# Side-chain preferences of a nanobody against an XRE-family antidote protein

The target is a bacterial plasmid maintenance system antidote protein of the XRE family.

Target sequence: MFMRAVHPGQVLKDELGELGITPTEFSRQIEVPPNRVSQIIAGKRSITGDTALRFGHWFGTDPQFWLNLQAQFDLAQADKETGDTIRHLPTRASLPPQPEQPRIV

Starting nanobody, numbered sequentially: EVQLVESGGGLVQPGGSLTLSCAASGFTFFIYSMAWYRQAPGKKRELVAGIRLAGAARYMDSVKGRFTISRDNAKNSVYLQMNSLRAEDTAVYYCAARDVRDPDILYWGQGTLVTVSS

The two are predicted to dock like this:
């Protein structure tokens, strides 16, 4: 699941297209500079808390939806770039057992 | 394993109401477009209603104003509220999920029967 992802900006572009509203008009309605929306759509800007609140309000969705898209995309990109290296790193299970403290009976 | 499990079907009189539910598991629900399809005996399966990731909904013409599709990402569920039911709404109703990342990935439920009769 996390190996495939879509950039949140592509989702935004597709959802605005379905509703027939331009990114410029959307920017005006949520009171942000047009380049914020265009950069998100282009995949050049991440969705942050303020942006997620504005998108959630406008779309009528939980703002968490937009942050979840961003998180899934970030994990997928990191996995693609360095996932194999990371999977070869040690885990907490590779730590030696702690020396058992002597018990005084 | 991917599962879509429909429920809420049954026998109802004309003019009545039913709520269909579809519980999803085994995939990342919130990035899927969800839909309800129906198939009456001897007929082709047809799209009834669809709901996109951010909540935009579309309906076939004959159910507009009577049916409402909704989704709840916290419960991994999609619903179809059916009001003012007619005999022509009698069919098996199927939940479907389409991956927004790859439209060739499409999952189906087993269906729930809705019968509208006197």
């Amino acid at each position: 699941m996390f190996m495939r992802a879509v950039h949140p900006g592509q989702v935004l572009k597709d959802e605005l297209g379905e509703l027939g509203i331009t990114p410029t008009e959307f920017s005006r309605q949520i009171e942000v500079p047009p380049n914020r929306v265009s950069q998100i759509i282009a995949g050049k800007r991440s969705i942050t808390g303020d942006t997620a609140l504005r998108f959630g309000h406008w779309f009528g969705t939980d703002p968490q939806f937009w942050l979840n898209l961003q998180a899934q995309f970030d994990l997928a990109q990191a996995d693609k770039e360095t996932g194999d290296t990371i999977r070869h790193l040690p885990t907490r299970a590779s730590l030696p057992p702690q020396p058992e403290q002597p018990r005084i009976v | 394993e991917v599962q879509l499990v429909e429920s809420g079907g049954g026998l109802v009189q004309p003019g009545g109401s039913l709520t269909l539910s579809c519980a999803a598991s085994g995939f990342t629900f919130f990035i899927y477009s969800m839909a309800w399809y129906r198939q009456a005996p001897g007929k082709k399966r047809e799209l009834v209603a669809g709901i996109r990731l951010a909540g935009a909904a579309r309906y076939m013409d004959s159910v507009k104003g009577r049916f409402t599709i909704s989704r709840d990402n916290a419960k991994n569920s999609v619903y179809l509220q059916m009001n003012s039911l007619r005999a022509e709404d009698t069919a098996v109703y199927y939940c479907a999920a389409r991956d927004v990342r790859d439209p060739d990935i499409l999952y189906w439920g087993q269906g729930t029967l809705v019968t509208v009769s006197s």

All structures and outcomes described here are computed predictions rather than measurements.

## 1. p.Pro103Gly

Binder Pro103, in CDR3, has no stable target contact. The glycine variant is predicted to bind better than the start and becomes the running best. Gly103 also lacks contacts, so added flexibility may act indirectly. In CDR2, Leu53 and Ala54 gain backbone hydrogen bonds to target Glu15, and Arg52 reaches target Asp14. Binder Arg52 and Arg58 lose their respective salt bridges to target Glu15 and Glu18, and binder Arg101 leaves target Arg4.

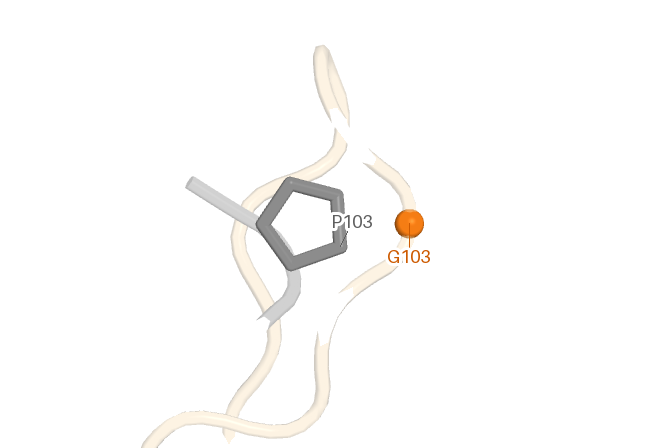
The p.Pro103Gly site, with the old residue gray and the new orange; target residues, blue in close-ups, are too distant to appear. These views use one predicted model apiece and draw its polar contacts as dashes; the text goes by what most predictions agree on, which may be fewer bonds.

## 2. p.Arg58Lys/p.Gly103Ser

Binder Arg58 rests against target Glu18, while Gly103 has no lasting partner. The pair is predicted to be unfavorable for binding. Lys58 keeps that contact and Ser103 adds none, so the contacts leave the decline unexplained.

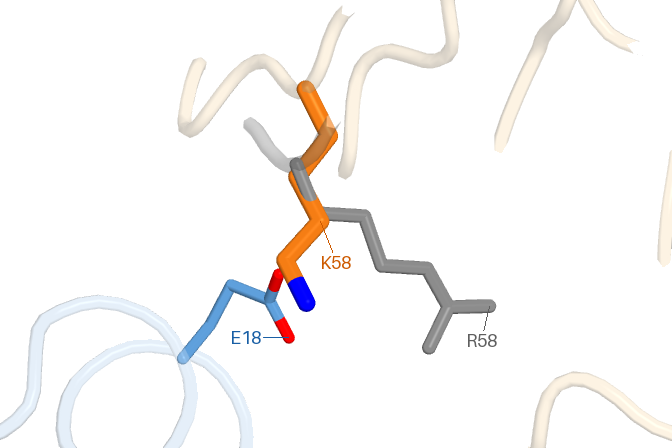
The p.Arg58Lys edit beside target Glu18.

## 3. p.Thr28Tyr/p.Arg52Tyr

In CDR1, Thr28 grazes target Gln72; binder Arg52 lies across target Asp14, Glu15 and Glu18, now forming a salt bridge with the last. With both edits, binding is expected to be poorer. Tyr28 packs against Gln72, and Tyr52 meets the same acidic residues without the bridge. The lost charge may matter, though neither edit is isolated.

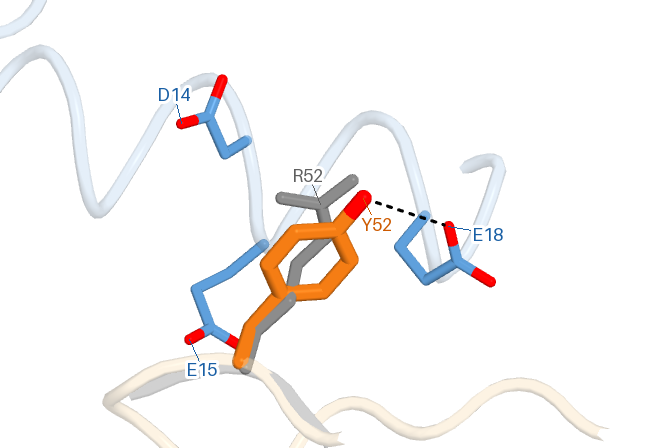
The p.Arg52Tyr edit with target Asp14, Glu15 and Glu18.

## 4. p.Phe30Arg/p.Gly55Leu

Binder Phe30 sits against helical target residues Phe65, Asn68 and Leu69, and binder Gly55 skims target Glu15. Engineered into the running best, these edits greatly loosen predicted binding. No reliable pose emerges. Placing a charge on a largely hydrophobic patch is a plausible cause, although Leu55 may contribute.

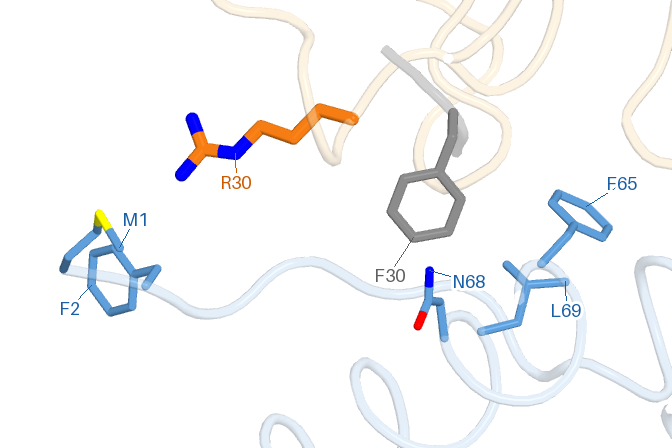
The p.Phe30Arg edit, overlaid on the earlier pose, with target Phe65, Asn68 and Leu69.

## 5. p.Arg52Asn

This step changes only binder Arg52, which spans target Asp14, Glu15 and Glu18. The edit is computed to be strongly affinity-reducing. The binder cannot be placed with confidence; short, polar asparagine may supply neither the packing nor the charge of arginine.

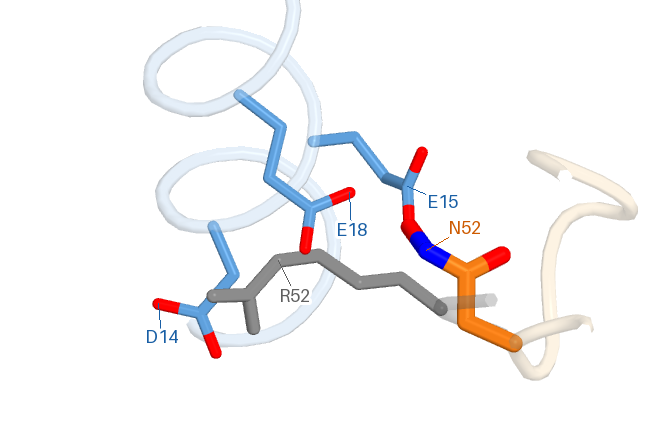
The p.Arg52Asn edit with target Asp14, Glu15 and Glu18.

## 6. p.Phe30Trp/p.Ala54Tyr

Binder Phe30 covers target Phe65, Asn68 and Leu69, while binder Ala54 nestles among target Glu15, Phe59, Phe65 and Trp66. Enlarging both is predicted to be a major setback. The pose becomes uncertain, perhaps because one or both sites lack room.

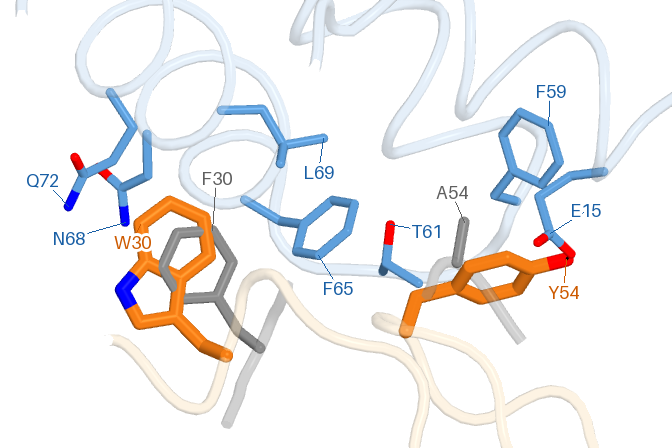
The p.Phe30Trp/p.Ala54Tyr edits with target residues including Glu15, Phe59, Phe65 and Leu69.

## 7. p.Ile31Leu

In CDR1, Ile31 leans on target Arg4. The leucine variant is modelled as a better binder than the running best and is carried forward. Leu31 only brushes target Arg4 and Leu69, so contacts do not explain the gain; moving the branch away from the backbone may suit the loop.

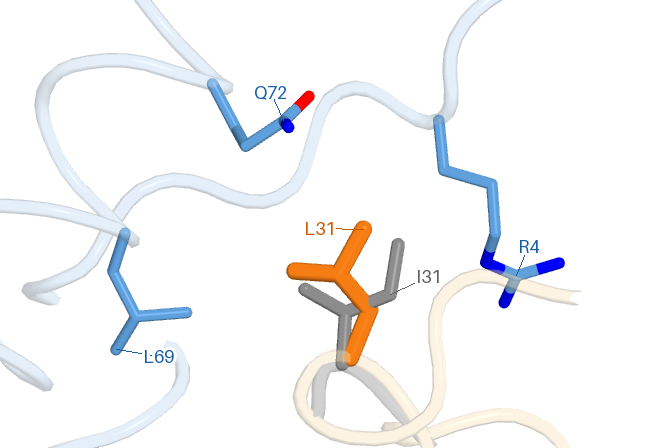
The p.Ile31Leu edit with target Arg4, Leu69 and Gln72.

## 8. p.Ala56Arg

Binder Ala56 fits against target Glu15, Glu18 and Leu19, its backbone hydrogen-bonded to Glu15. Arginine here is predicted to be highly unfavorable for binding. Arg56 retains only Leu19, and binder Leu53 and Ala54 lose their bonds to Glu15, which pairs with binder Arg52 instead. Bulk probably displaces the loop despite the complementary charge.

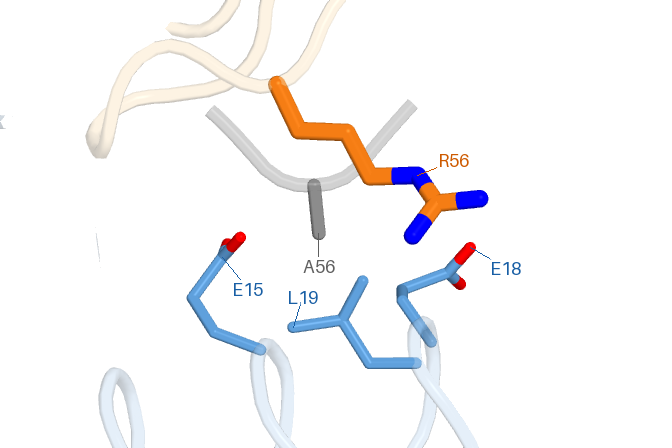
The p.Ala56Arg edit with target Glu15, Glu18 and Leu19.

## 9. p.Leu53Phe

Binder Leu53 contacts target Val11 and Phe65 and bonds through its backbone to target Glu15. If it becomes phenylalanine, binding is expected to be far poorer. No dependable pose results, suggesting that this hydrophobic site cannot accommodate a rigid ring.

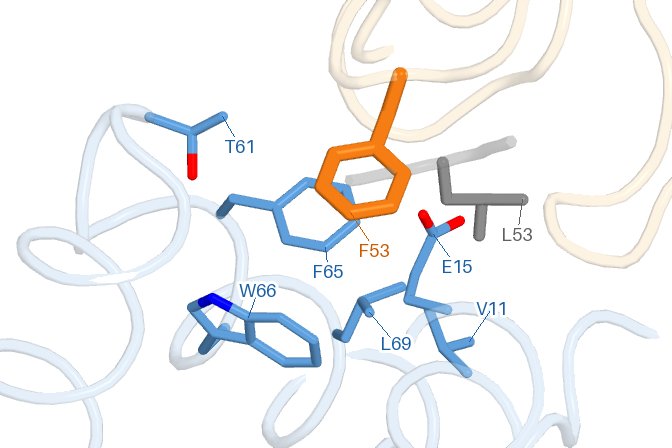
The p.Leu53Phe edit with target residues including Val11, Glu15 and Phe65.

## 10. p.Leu31Asp

Binder Leu31 lightly touches target Arg4 and Leu69. Introducing aspartate sharply loosens modelled binding. The complex has no convincing geometry; despite the nearby arginine, a carboxylate may be costly to desolvate here.

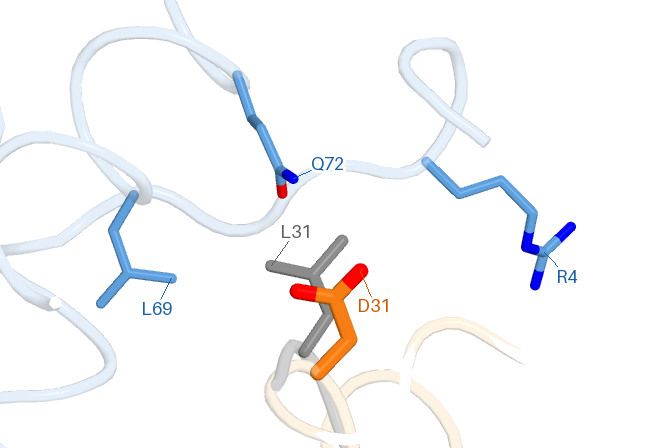
The p.Leu31Asp edit with target Arg4, Leu69 and Gln72.

## 11. p.Ala56Asn/p.Arg58Asn

Binder Ala56 meets target Glu15, Glu18 and Leu19, and binder Arg58 adjoins Glu18. The pair is computed to be strongly affinity-reducing. Asn56 keeps only Leu19, Asn58 disengages, and binder Leu53 loses its bond to Glu15. The resemblance to step 8 suggests crowding at position 56, without excluding a cost at 58.

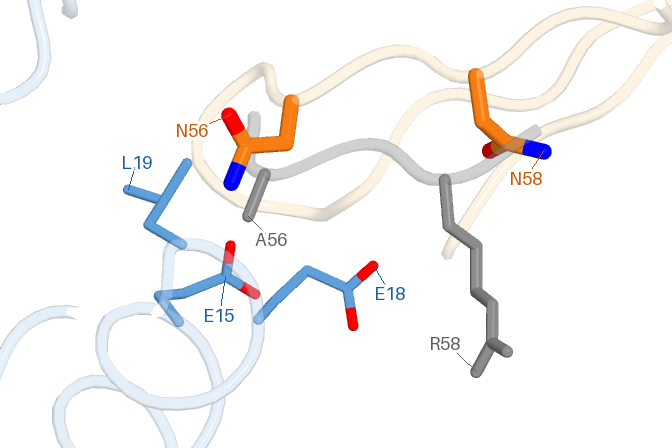
The p.Ala56Asn/p.Arg58Asn edits with target Glu15, Glu18 and Leu19.

## 12. p.Ala57Tyr

In CDR2, Ala57 makes marginal contact with target Glu18. Tyrosine is a predicted setback. Its contact is equally marginal, leaving no evident cause at the interface.

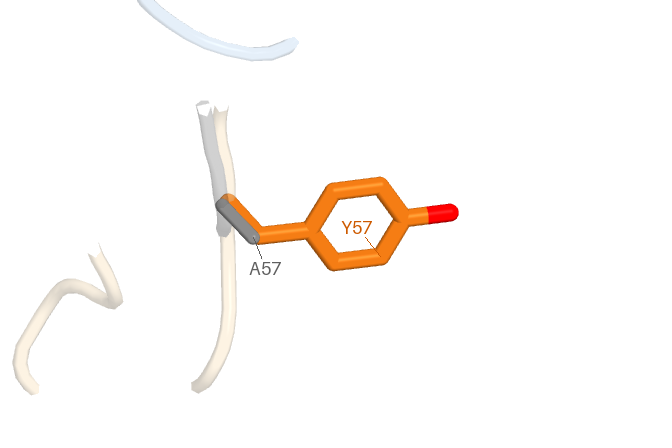
The p.Ala57Tyr edit, with no target residue near enough to draw.

## 13. p.Gly55Tyr

Binder Gly55 just reaches target Glu15. The tyrosine variant is modelled as a worse binder than the running best. Tyr55 gains target Gly60 and Thr61, but binder Leu53 loses its backbone bond, and binder Arg52 leaves target Asp14 and switches its salt bridge from Glu18 to Glu15. The added packing apparently comes at the expense of loop seating.

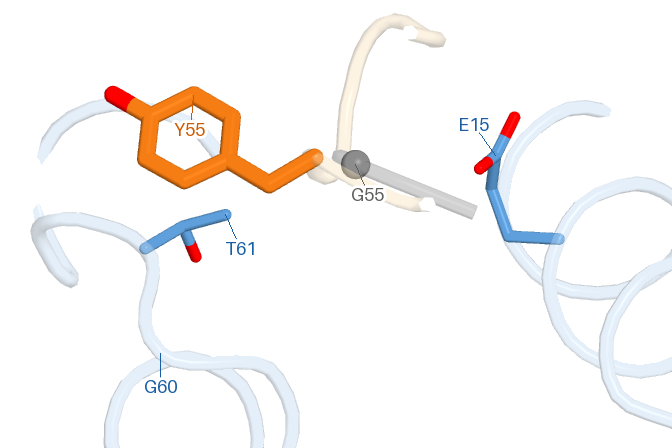
The p.Gly55Tyr edit with target Glu15, Gly60 and Thr61.

## 14. p.Asp99Pro

In CDR3, Asp99 forms a salt bridge with target Arg4. Proline is predicted to be unfavorable for binding. It scarcely reaches Arg4, and binder Leu53 and Ala54 lose their bonds to target Glu15. Either the lost charge or the constrained backbone could be responsible.

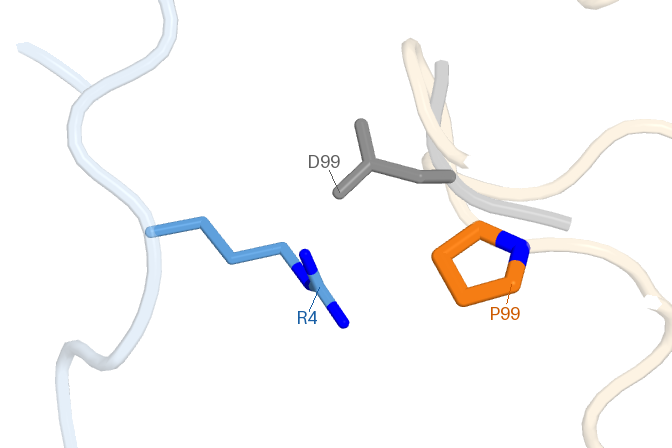
The p.Asp99Pro edit beside target Arg4.

## 15. p.Arg101Tyr

Arg101 of the running best has no persistent target contact. With tyrosine, binding is expected to be comparable, and the edit is not retained. Tyr101 hydrogen-bonds to the backbone of target His7 and lies against Gln10, while binder Leu31 reaches target Val6. These gains may merely offset the cost of displacing water.

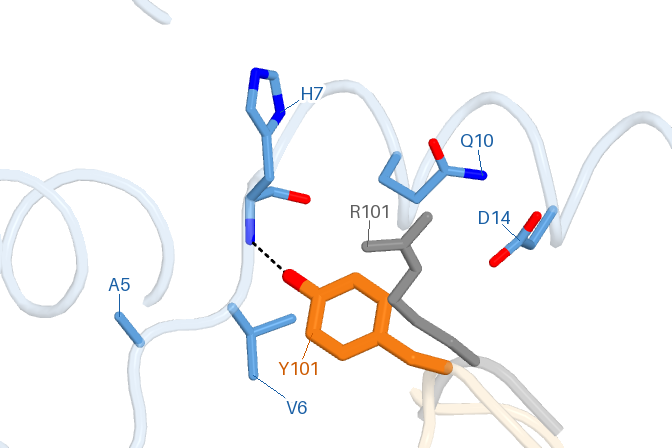
The p.Arg101Tyr edit with target residues including Val6, His7 and Gln10.

## 16. p.Arg101Ile

The same unengaged binder Arg101 becomes isoleucine. This edit roughly preserves predicted binding, and the running best stands. Ile101 settles against target Arg4 and Val6, again suggesting a tolerant position where extra contact adds little.

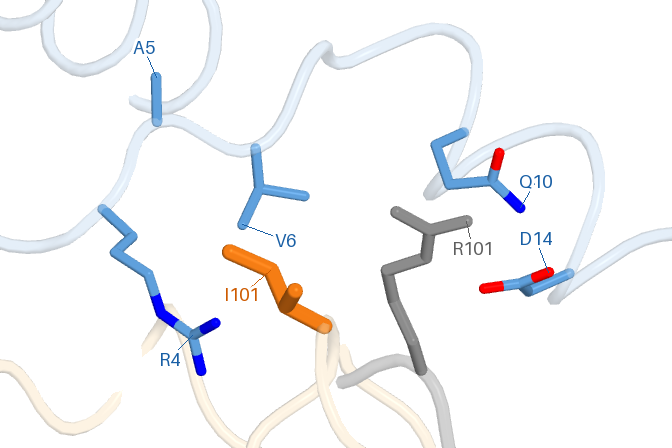
The p.Arg101Ile edit with target residues including Arg4, Ala5 and Val6.

## 17. p.Arg52Ser/p.Arg58Lys

Binder Arg52 covers target Asp14, Glu15 and Glu18, and binder Arg58 also touches Glu18. The pair is computed to be affinity-reducing. Ser52 hydrogen-bonds to Glu15 and Lys58 forms a salt bridge with Glu18, but binder Ala54 leaves target Phe65 and Trp66, and binder Ala56 loses its backbone bond. The new polar contacts seem not to compensate for lost packing.

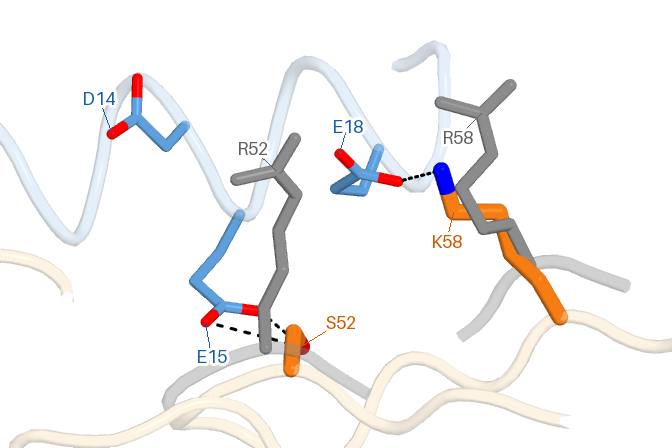
The p.Arg52Ser/p.Arg58Lys edits with target Asp14, Glu15 and Glu18.

## 18. p.Ser33Arg/p.Arg52Leu

In CDR1, Ser33 has no stable target partner, while binder Arg52 lies along target Asp14, Glu15 and Glu18, ion-paired with the last. Together the edits are predicted to be a large improvement, and both are kept. Arg33 forms a salt bridge with Asp14, and Leu52 maintains the packing without a charge. Binder Arg101 and Asp102 close against target Arg4 as binder Asp99 loses its bridge. Dividing charge pairing and packing between two residues may explain the gain, but neither edit is tested alone.

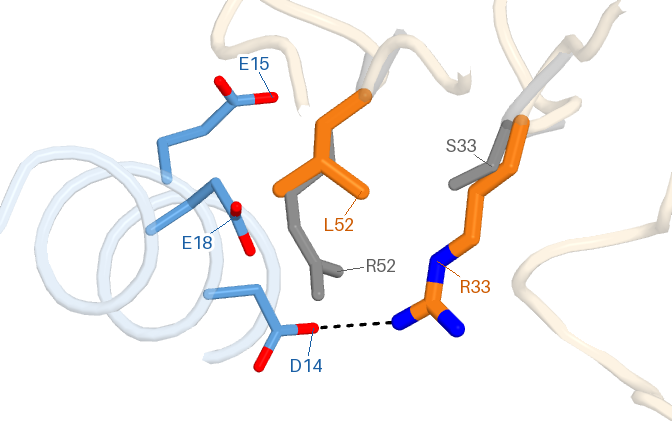
The p.Ser33Arg/p.Arg52Leu edits with target Asp14, Glu15 and Glu18.

## What the target wants from a binder

The best design overall carries p.Ile31Leu/p.Ser33Arg/p.Arg52Leu/p.Pro103Gly. It has a confidently modelled interface and is predicted to bind far better than the start.

Final sequence: EVQLVESGGGLVQPGGSLTLSCAASGFTFFLYRMAWYRQAPGKKRELVAGILLAGAARYMDSVKGRFTISRDNAKNSVYLQMNSLRAEDTAVYYCAARDVRDGDILYWGQGTLVTVSS

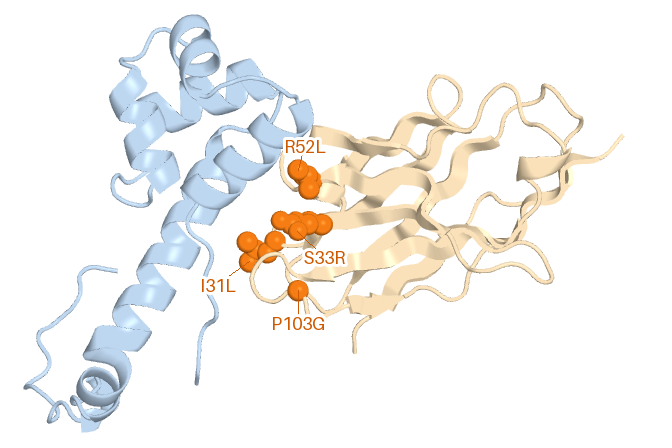
The final complex, with the target pale blue, the binder pale orange and side chains that differ from the start as orange spheres.

The predictions favor a compact CDR2 whose backbone hydrogen-bonds to target Glu15 at binder positions 53, 54 and 56. Leucine suits position 53, against target Val11 and Phe65, followed by small residues at 54 to 57. In CDR1, they favor Phe30 on the target's Phe65 and Leu69 patch, with leucine at 31.

Along the target's acidic helix, the preferred binder combination is Arg33 opposite Asp14, Leu52 for packing and Arg58 opposite Glu18. CDR3 fares best with glycine at 103 and an acidic partner for target Arg4, finally Asp102, while position 101 accepts arginine, tyrosine or isoleucine.

The predictions disfavor added bulk at binder positions 53 to 57, short polar residues at 52, aspartate at 31 and proline at 99. New contacts are not expected to help if they unseat CDR2 from target Glu15.